Side-chain swaps in a nanobody designed against ribosomal protein L22e

The target is ribosomal protein L22e from Basidiomycota.

Target sequence: MVRSSPPTHVPLASPKITSSKTAPAHKFYVDASVPVNDSVFDLAAFEKFLHDRIKVDGKPGQLGDVVSVQKEGAKIVLTSSIPFSKRYLKYLTKKHLKKNSFENFLRVVATSKDTYSLKYFKVDQDEAEDEELA

Starting nanobody sequence: QVQLVESGGGLVQAGGSLRLSCAASGRTKRIFSIAWFRRAPGKEREFVAAILFPNGKTYYTDSVKGRFTISRDHAKNTVSLQMNSLRPEDTAVYYCAAGFSPRLEDASYSSWGQGTRVTVSA

Predicted starting complex, target first:
């Protein structure tokens, strides 16, 4: 007589569980719509600058799969699965403006928690009045 | 604050030339553009020419293209309007204005000079 086998349990794993390792831990924007719509700012050149200058593991221009820089309309969309500060994005943006002789004409303003916007100066405004939103 | 002073206006015969000058003083570091506007008797103030400081690009209203030239002297912080082949319809008070964006509409200019009169006789 054949001996009965014990019941086999099926795995309890849910098929809806998906690993989102590709989901960004950080997402930031640089909204250049004002100067882009006025045809005085080259968004493609800025995108390339960010790609070339962002450091991953101390090496610039080697973003791999961990940092993405994309254009979306007149905005830069930056996503990162590694630690990346909003303030580092401001620094690089200001560096690009200086390199392209815009530092006296465009200011980098925090307009939300995840967004910087490029704006023109007002008559009496100086660079120290640029503010970071908390 | 930006202060602007125009000079170089006067009376000239048709076909003649004048050179207007706009001297800027005060907080001039952030000036994006200087433009010339004019107001003819009985008419609204209209755009004539502009120069953008970041890239040196120039703009002209159609009626002055080929006759007027706007230029900037960086060392003296002045902008000039060379007006050649003048016509009686160029008779107006000419104003210089400073703006802080590339926009060229009258309302986009925040600092204005007092104006210099140009009269072109037939």
């Amino acid at each position: 007589m054949v001996r009965s086998s014990p019941p086999t349990h099926v795995p309890l794993a849910s098929p809806k569980i998906t690993s989102s390792k590709t989901a960004p831990a950080h997402k930031f924007y640089v909204d250049a719509s004002v100067p882009v719509n006025d045809s005085v700012f080259d968004l493609a050149a800025f995108e390339k600058f960010l790609h070339d200058r962002i450091k991953v593991d101390g090496k610039p221009g080697q973003l791999g799969d961990v940092v993405s820089v994309q254009k979306e309309g007149a905005k830069i969309v930056l996503t990162s699965s590694i630690p990346f500060s909003k303030r580092y994005l401001k620094y690089l943006t200001k560096k690009h403006l200086k390199k392209n002789s815009f530092e006296n004409f465009l200011r980098v303003v925090a307009t939300s928690k995840d967004t910087y916007s490029l704006k023109y100066f007002k008559v009496d405004q100086d660079e120290a009045e640029d503010e970071e939103l908390a | 604050q930006v202060q602007l002073v125009e000079s170089g206006g006067g009376l000239v015969q048709a076909g003649g030339s004048l050179r207007l000058s706009c001297a800027a003083s005060g907080r001039t570091k952030r000036i994006f553009s200087i433009a010339w506007f004019r107001r003819a008797p009985g008419k609204e103030r209209e755009f004539v020419a502009a120069i953008l400081f970041p890239n040196g690009k120039t703009y002209y209203t159609d009626s002055v293209k080929g006759r007027f030239t706007i230029s900037r002297d960086h060392a003296k912080n002045t902008v000039s309007l060379q007006m050649n082949s003048l016509r009686p319809e160029d008779t107006a008070v000419y104003y210089c204005a400073a703006g802080f964006s590339p926009r060229l509409e009258d309302a986009s200019y925040s600092s204005w000079g007092q104006g210099t009169r140009v009269t072109v006789s037939a």

Every structure and outcome here is a computed prediction, and none has been tested at the bench.

The first mutant carries P102→Y in the nanobody's CDR3 loop, with residues numbered sequentially along each chain. The proline rests against target D38, V40 and Y120. By the score, the mutant is inferior to the starting design, which remains the template, the best design so far and the basis for the next swap. No reliable binding arrangement is predicted, perhaps because tyrosine is too large for the space that the compact proline ring fills.

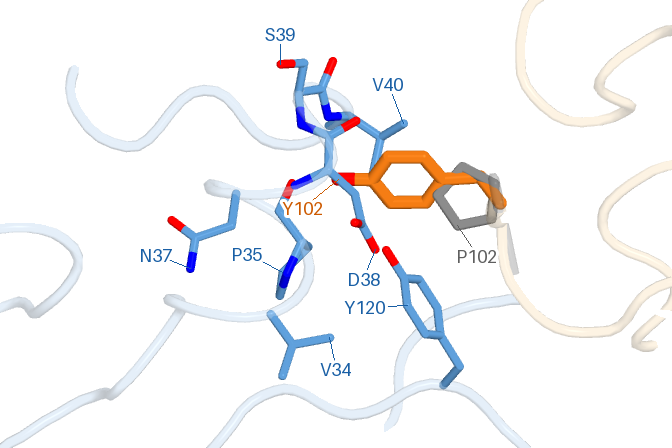
P102→Y is overlaid on the earlier pose near target D38, V40 and Y120, with the old side chain gray, the new one orange and target residues blue. The close-ups each come from a single predicted structure, whose polar contacts are dashed; the text follows the consensus of the predictions, so the two can differ.

S110→K changes a CDR3 serine that only grazes target V123. This mutant scores as inferior to the template. It cannot be placed on the target with confidence, and so faint an original contact does little to explain why.

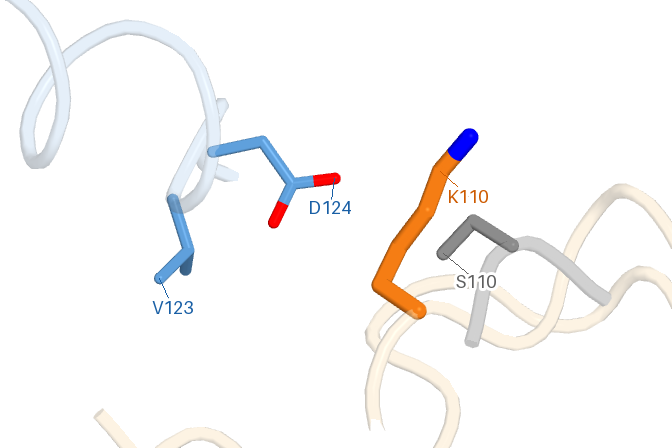
S110→K is shown beside target V123 and D124.

R103→K replaces a CDR3 arginine that lies against target D38 and forms a salt bridge with it. The result is inferior by the score, and the modelled placement is uncertain. Lysine keeps the positive charge, so the site may depend on arginine's flat guanidinium group, which can engage both oxygens of a carboxylate.

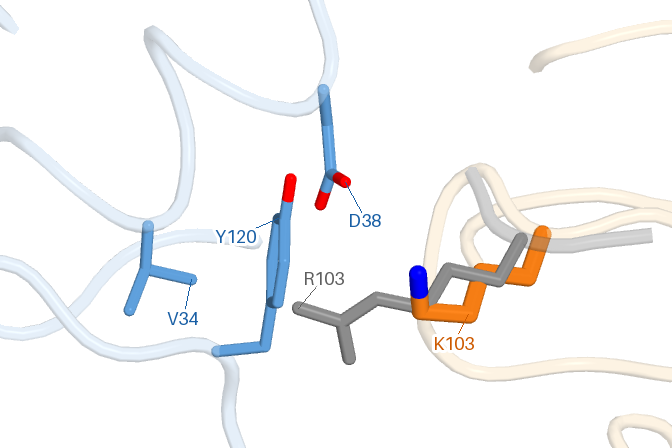
R103→K is shown with target V34, D38 and Y120.

S101→T alters a CDR3 serine that touches target Y120. The mutant is superior by the score and becomes the template. Threonine meets the same tyrosine. It keeps the hydroxyl and adds a methyl group, which may improve the fit or steady the loop through branching close to the backbone.

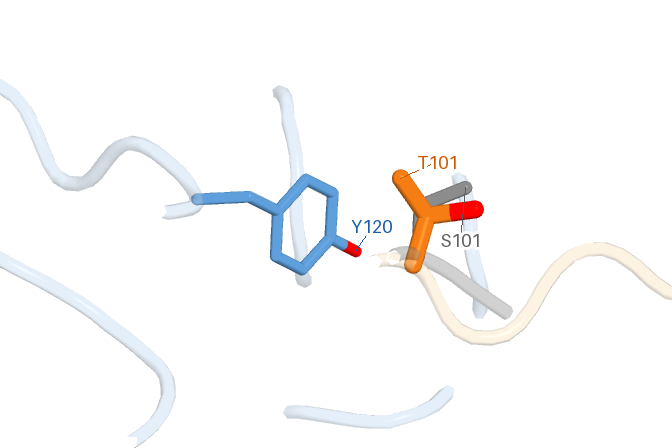
S101→T is shown next to target Y120.

In CDR1, F32→V replaces a ring nestled among target V40, F105 and Y120. The score rates this mutant far inferior. It has no dependable docked position, probably because valine, although hydrophobic, is too short to span these nonpolar surfaces.

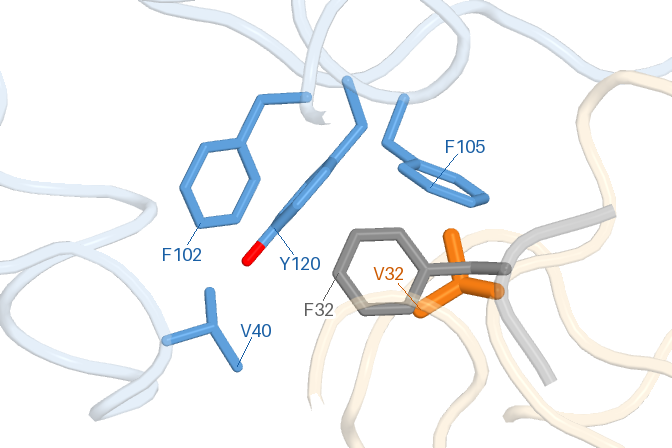
F32→V is shown among target V40, F102, F105 and Y120.

R103→K is now made on the template carrying T101, where the arginine still pairs with target D38. Here it is far inferior, again without a trustworthy placement. Seeing a loss in both backgrounds strengthens the inference that charge alone is insufficient.

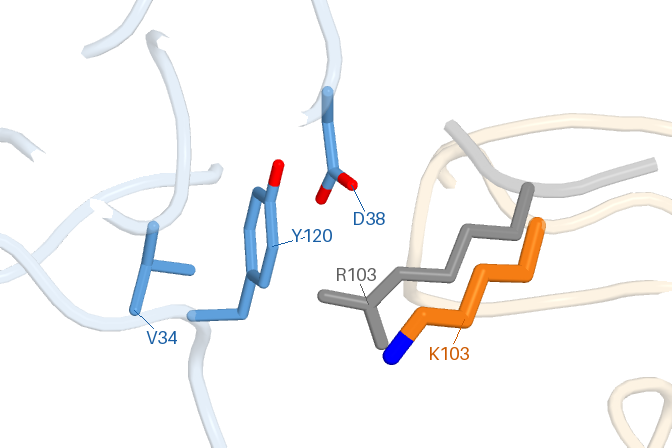
R103→K in the T101 template is shown with target V34, D38 and Y120.

R103→Y puts an aromatic ring in place of that same partner of target D38. This mutant also scores as far inferior, and its contacts cannot be read with confidence. Tyrosine is flat and can donate a hydrogen bond, but cannot form the salt bridge. Together with lysine, it suggests that both the charge and the shape of arginine matter.

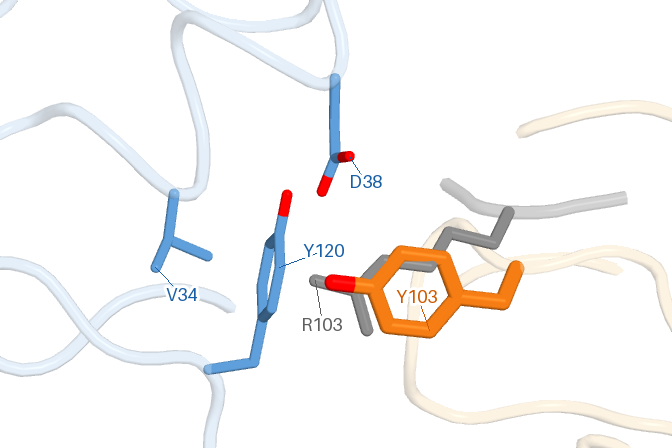
R103→Y is shown near target V34, D38 and Y120.

T101→L exchanges the binder threonine that leans on target Y120. By the score, leucine is far inferior. The prediction settles on no convincing complex, possibly because leucine is too bulky here or because the loop needs the hydroxyl shared by serine and threonine.

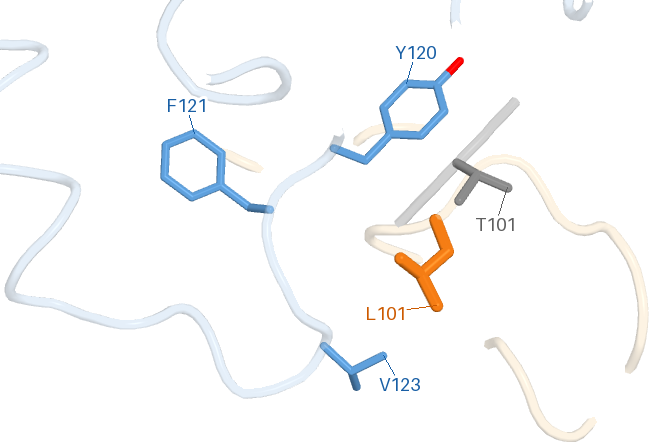
T101→L is shown with target Y120, F121 and V123.

K29→D reverses the charge of a CDR1 lysine that, in this template, touches target N104 and forms a salt bridge with target E127. The mutant proves far inferior by the score and lacks a reliable pose. A likely reason is that aspartate replaces attraction to the glutamate with repulsion.

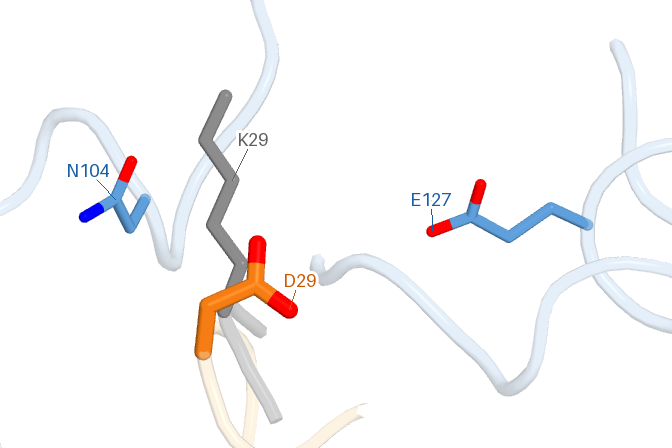
K29→D is shown beside target N104 and E127.

L52→V shortens a CDR2 leucine that just brushes target V40. The outcome is far inferior to the template, with the nanobody's position left in doubt. The marginal contact does not account for so large a loss, though the leucine might support the binder's own loops.

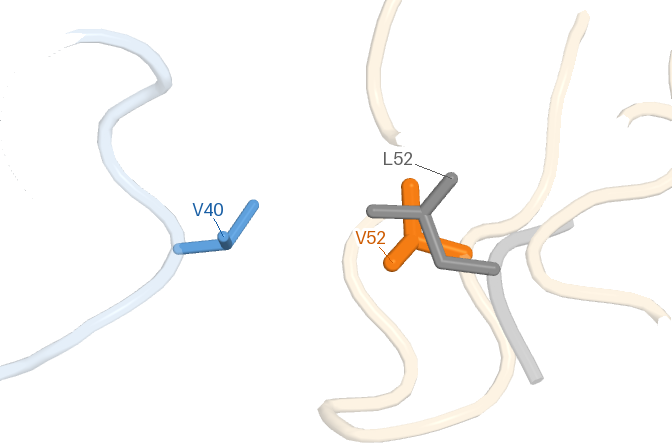
L52→V is shown near target V40.

T101→F places a ring where the binder's threonine meets target Y120. It scores as far inferior. No credible arrangement emerges, so there is no evidence of ring stacking. As with leucine, the position seems to prefer a small, hydroxyl-bearing residue to a large hydrophobic one.

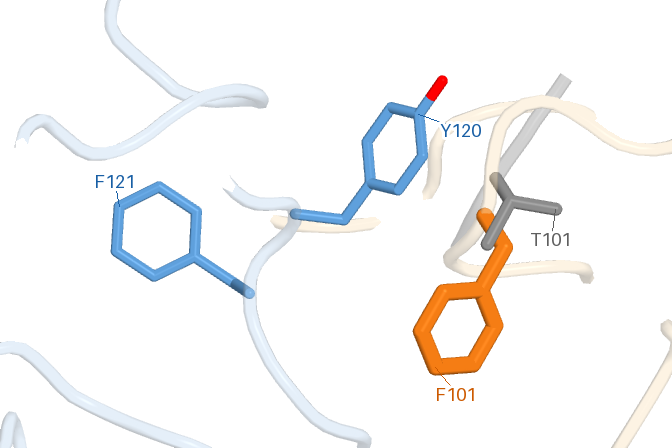
T101→F is overlaid on the earlier pose beside target Y120 and F121.

R30→I removes a CDR1 arginine that hydrogen-bonds to the backbone of target N104 and lies along target F121. The score marks the mutant as far inferior, and its docking is uncertain. Isoleucine has neither the reach nor a side-chain hydrogen-bond donor, which plausibly explains the loss.

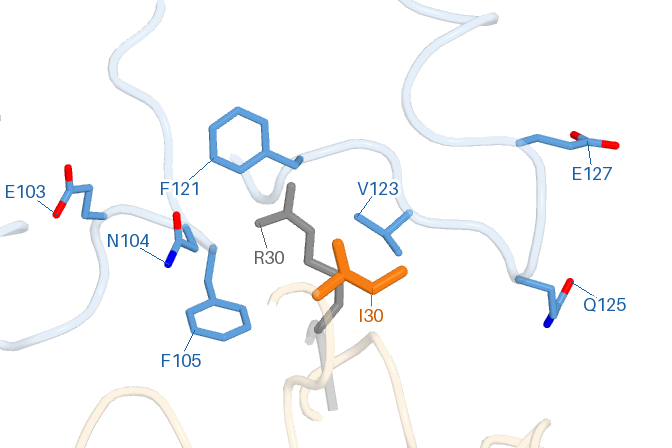
R30→I is shown with target residues including N104, F105 and F121.

R27→E reverses the charge of a CDR1 arginine salt-bridged to target D126. This mutant is far inferior by the score and yields no well-defined complex. Glutamate is probably repelled by the acidic target stretch containing D124, D126 and E127.

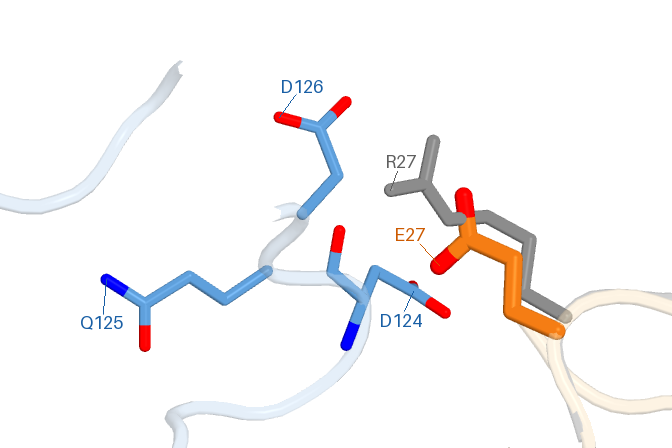
R27→E is overlaid on the earlier pose near target D124, Q125 and D126.

K29→R revisits the binder lysine that contacts target N104 and pairs with target E127. The score is essentially unchanged, and the template keeps its lysine. Arginine preserves both interactions and adds a hydrogen bond to target N104. Set beside the aspartate result, this suggests that a long, positive side chain is what counts, and that an extra hydrogen bond need not bring a gain.

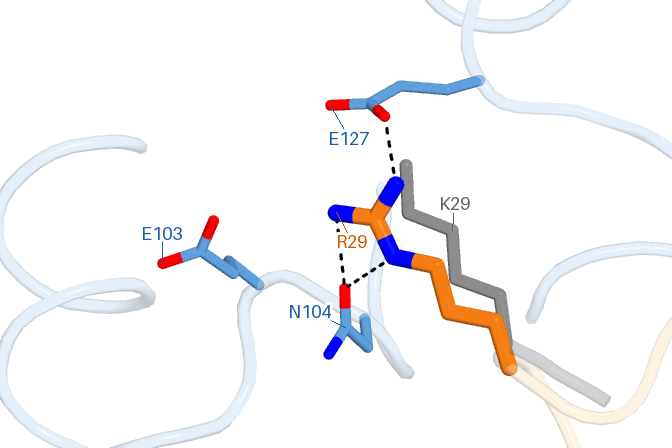
K29→R is shown with target E103, N104 and E127.

I31→K introduces a charge at a CDR1 isoleucine that makes only glancing contact with target F105. The mutant comes out far inferior. Lysine still skims that ring, but binder F53 loses its own contact with it. The effect may therefore be indirect, with isoleucine helping to hold the neighbouring CDR2 loop in place.

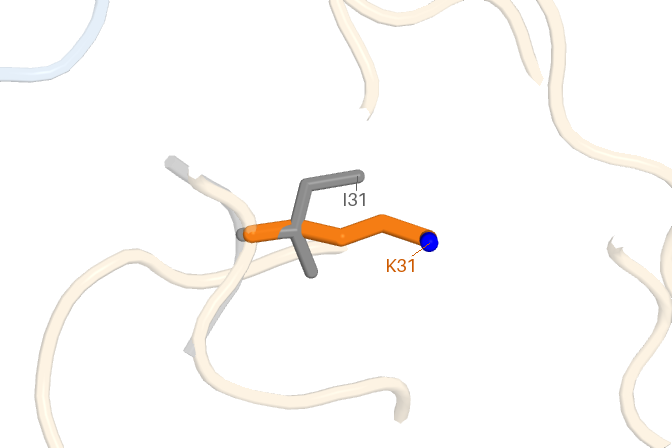
I31→K is shown with no target residue near enough to draw.

F100→M replaces a CDR3 phenylalanine that sits against target V123. By the score this mutant is superior, and it becomes the template, carrying T101 along. Methionine contacts target F121 instead. Its flexible, nonpolar chain may follow this target loop more easily than a rigid ring does.

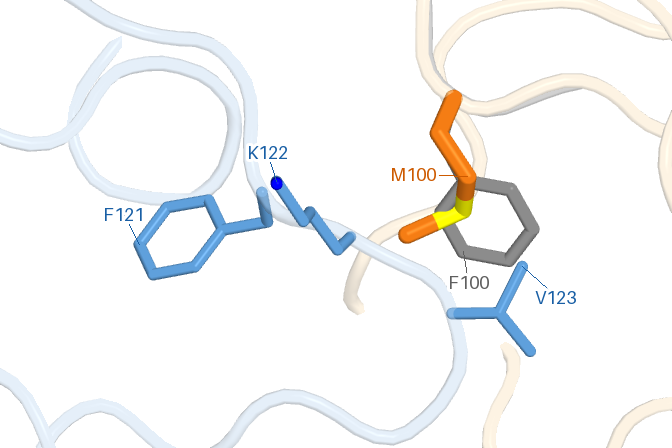
F100→M is shown beside target F121, K122 and V123.

F53→A trims a CDR2 phenylalanine in contact with target F105 down to a methyl group. The mutant scores as superior, and the swap is kept. Alanine still touches target F105, while binder M100 now reaches target V123 as well as F121. Removing bulk may let the nanobody settle more closely.

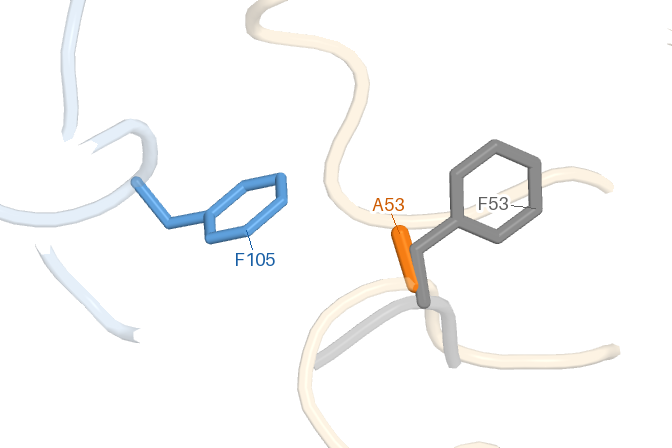
F53→A is shown next to target F105.

The best design overall combines F53→A/F100→M/S101→T. It is far superior to the start by the score, and its interface is predicted with confidence.

Final nanobody sequence: QVQLVESGGGLVQAGGSLRLSCAASGRTKRIFSIAWFRRAPGKEREFVAAILAPNGKTYYTDSVKGRFTISRDHAKNTVSLQMNSLRPEDTAVYYCAAGMTPRLEDASYSSWGQGTRVTVSA

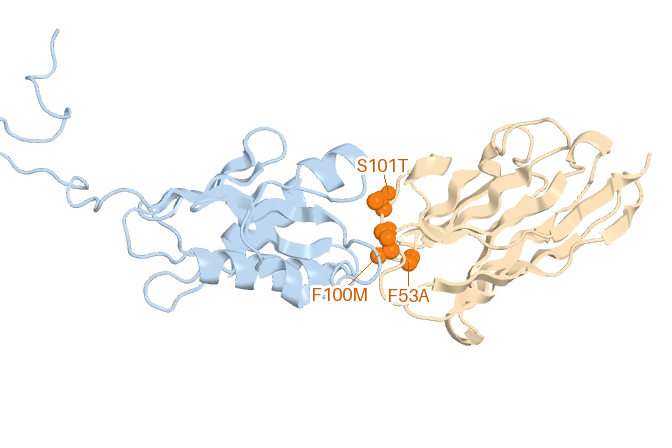
The whole complex is shown with the target pale blue, the binder pale orange and the side chains of F53→A/F100→M/S101→T as orange spheres.

The predictions favor a binder that covers the target's nonpolar patch of V40, F105 and Y120 with well-fitted side chains. Binder F32 spans this patch with its aromatic ring, while compact residues surround it: A53 and P54 against target F105, and T101 and P102 against target Y120. At binder position 100, flexible methionine is preferred over phenylalanine beside target F121 and V123.

Around that patch, the predictions favor long, positive side chains. Binder R103 pairs with target D38, binder R30 hydrogen-bonds to the backbone of target N104, and binder R27 faces the acidic stretch, pairing with target D124 in the final model. Either lysine or arginine serves at binder position 29, although its salt bridge is absent from the final model.

The binder changes to avoid, on these predictions, are acidic residues at 27 or 29, bulky ones at 101 or 102, a smaller side chain at 32, and loss of arginine at 30 or 103, where even lysine falls short at the latter. Binder I31, L52 and S110 are also best retained: they hardly meet the target, yet the swap tried at each is inferior by the score.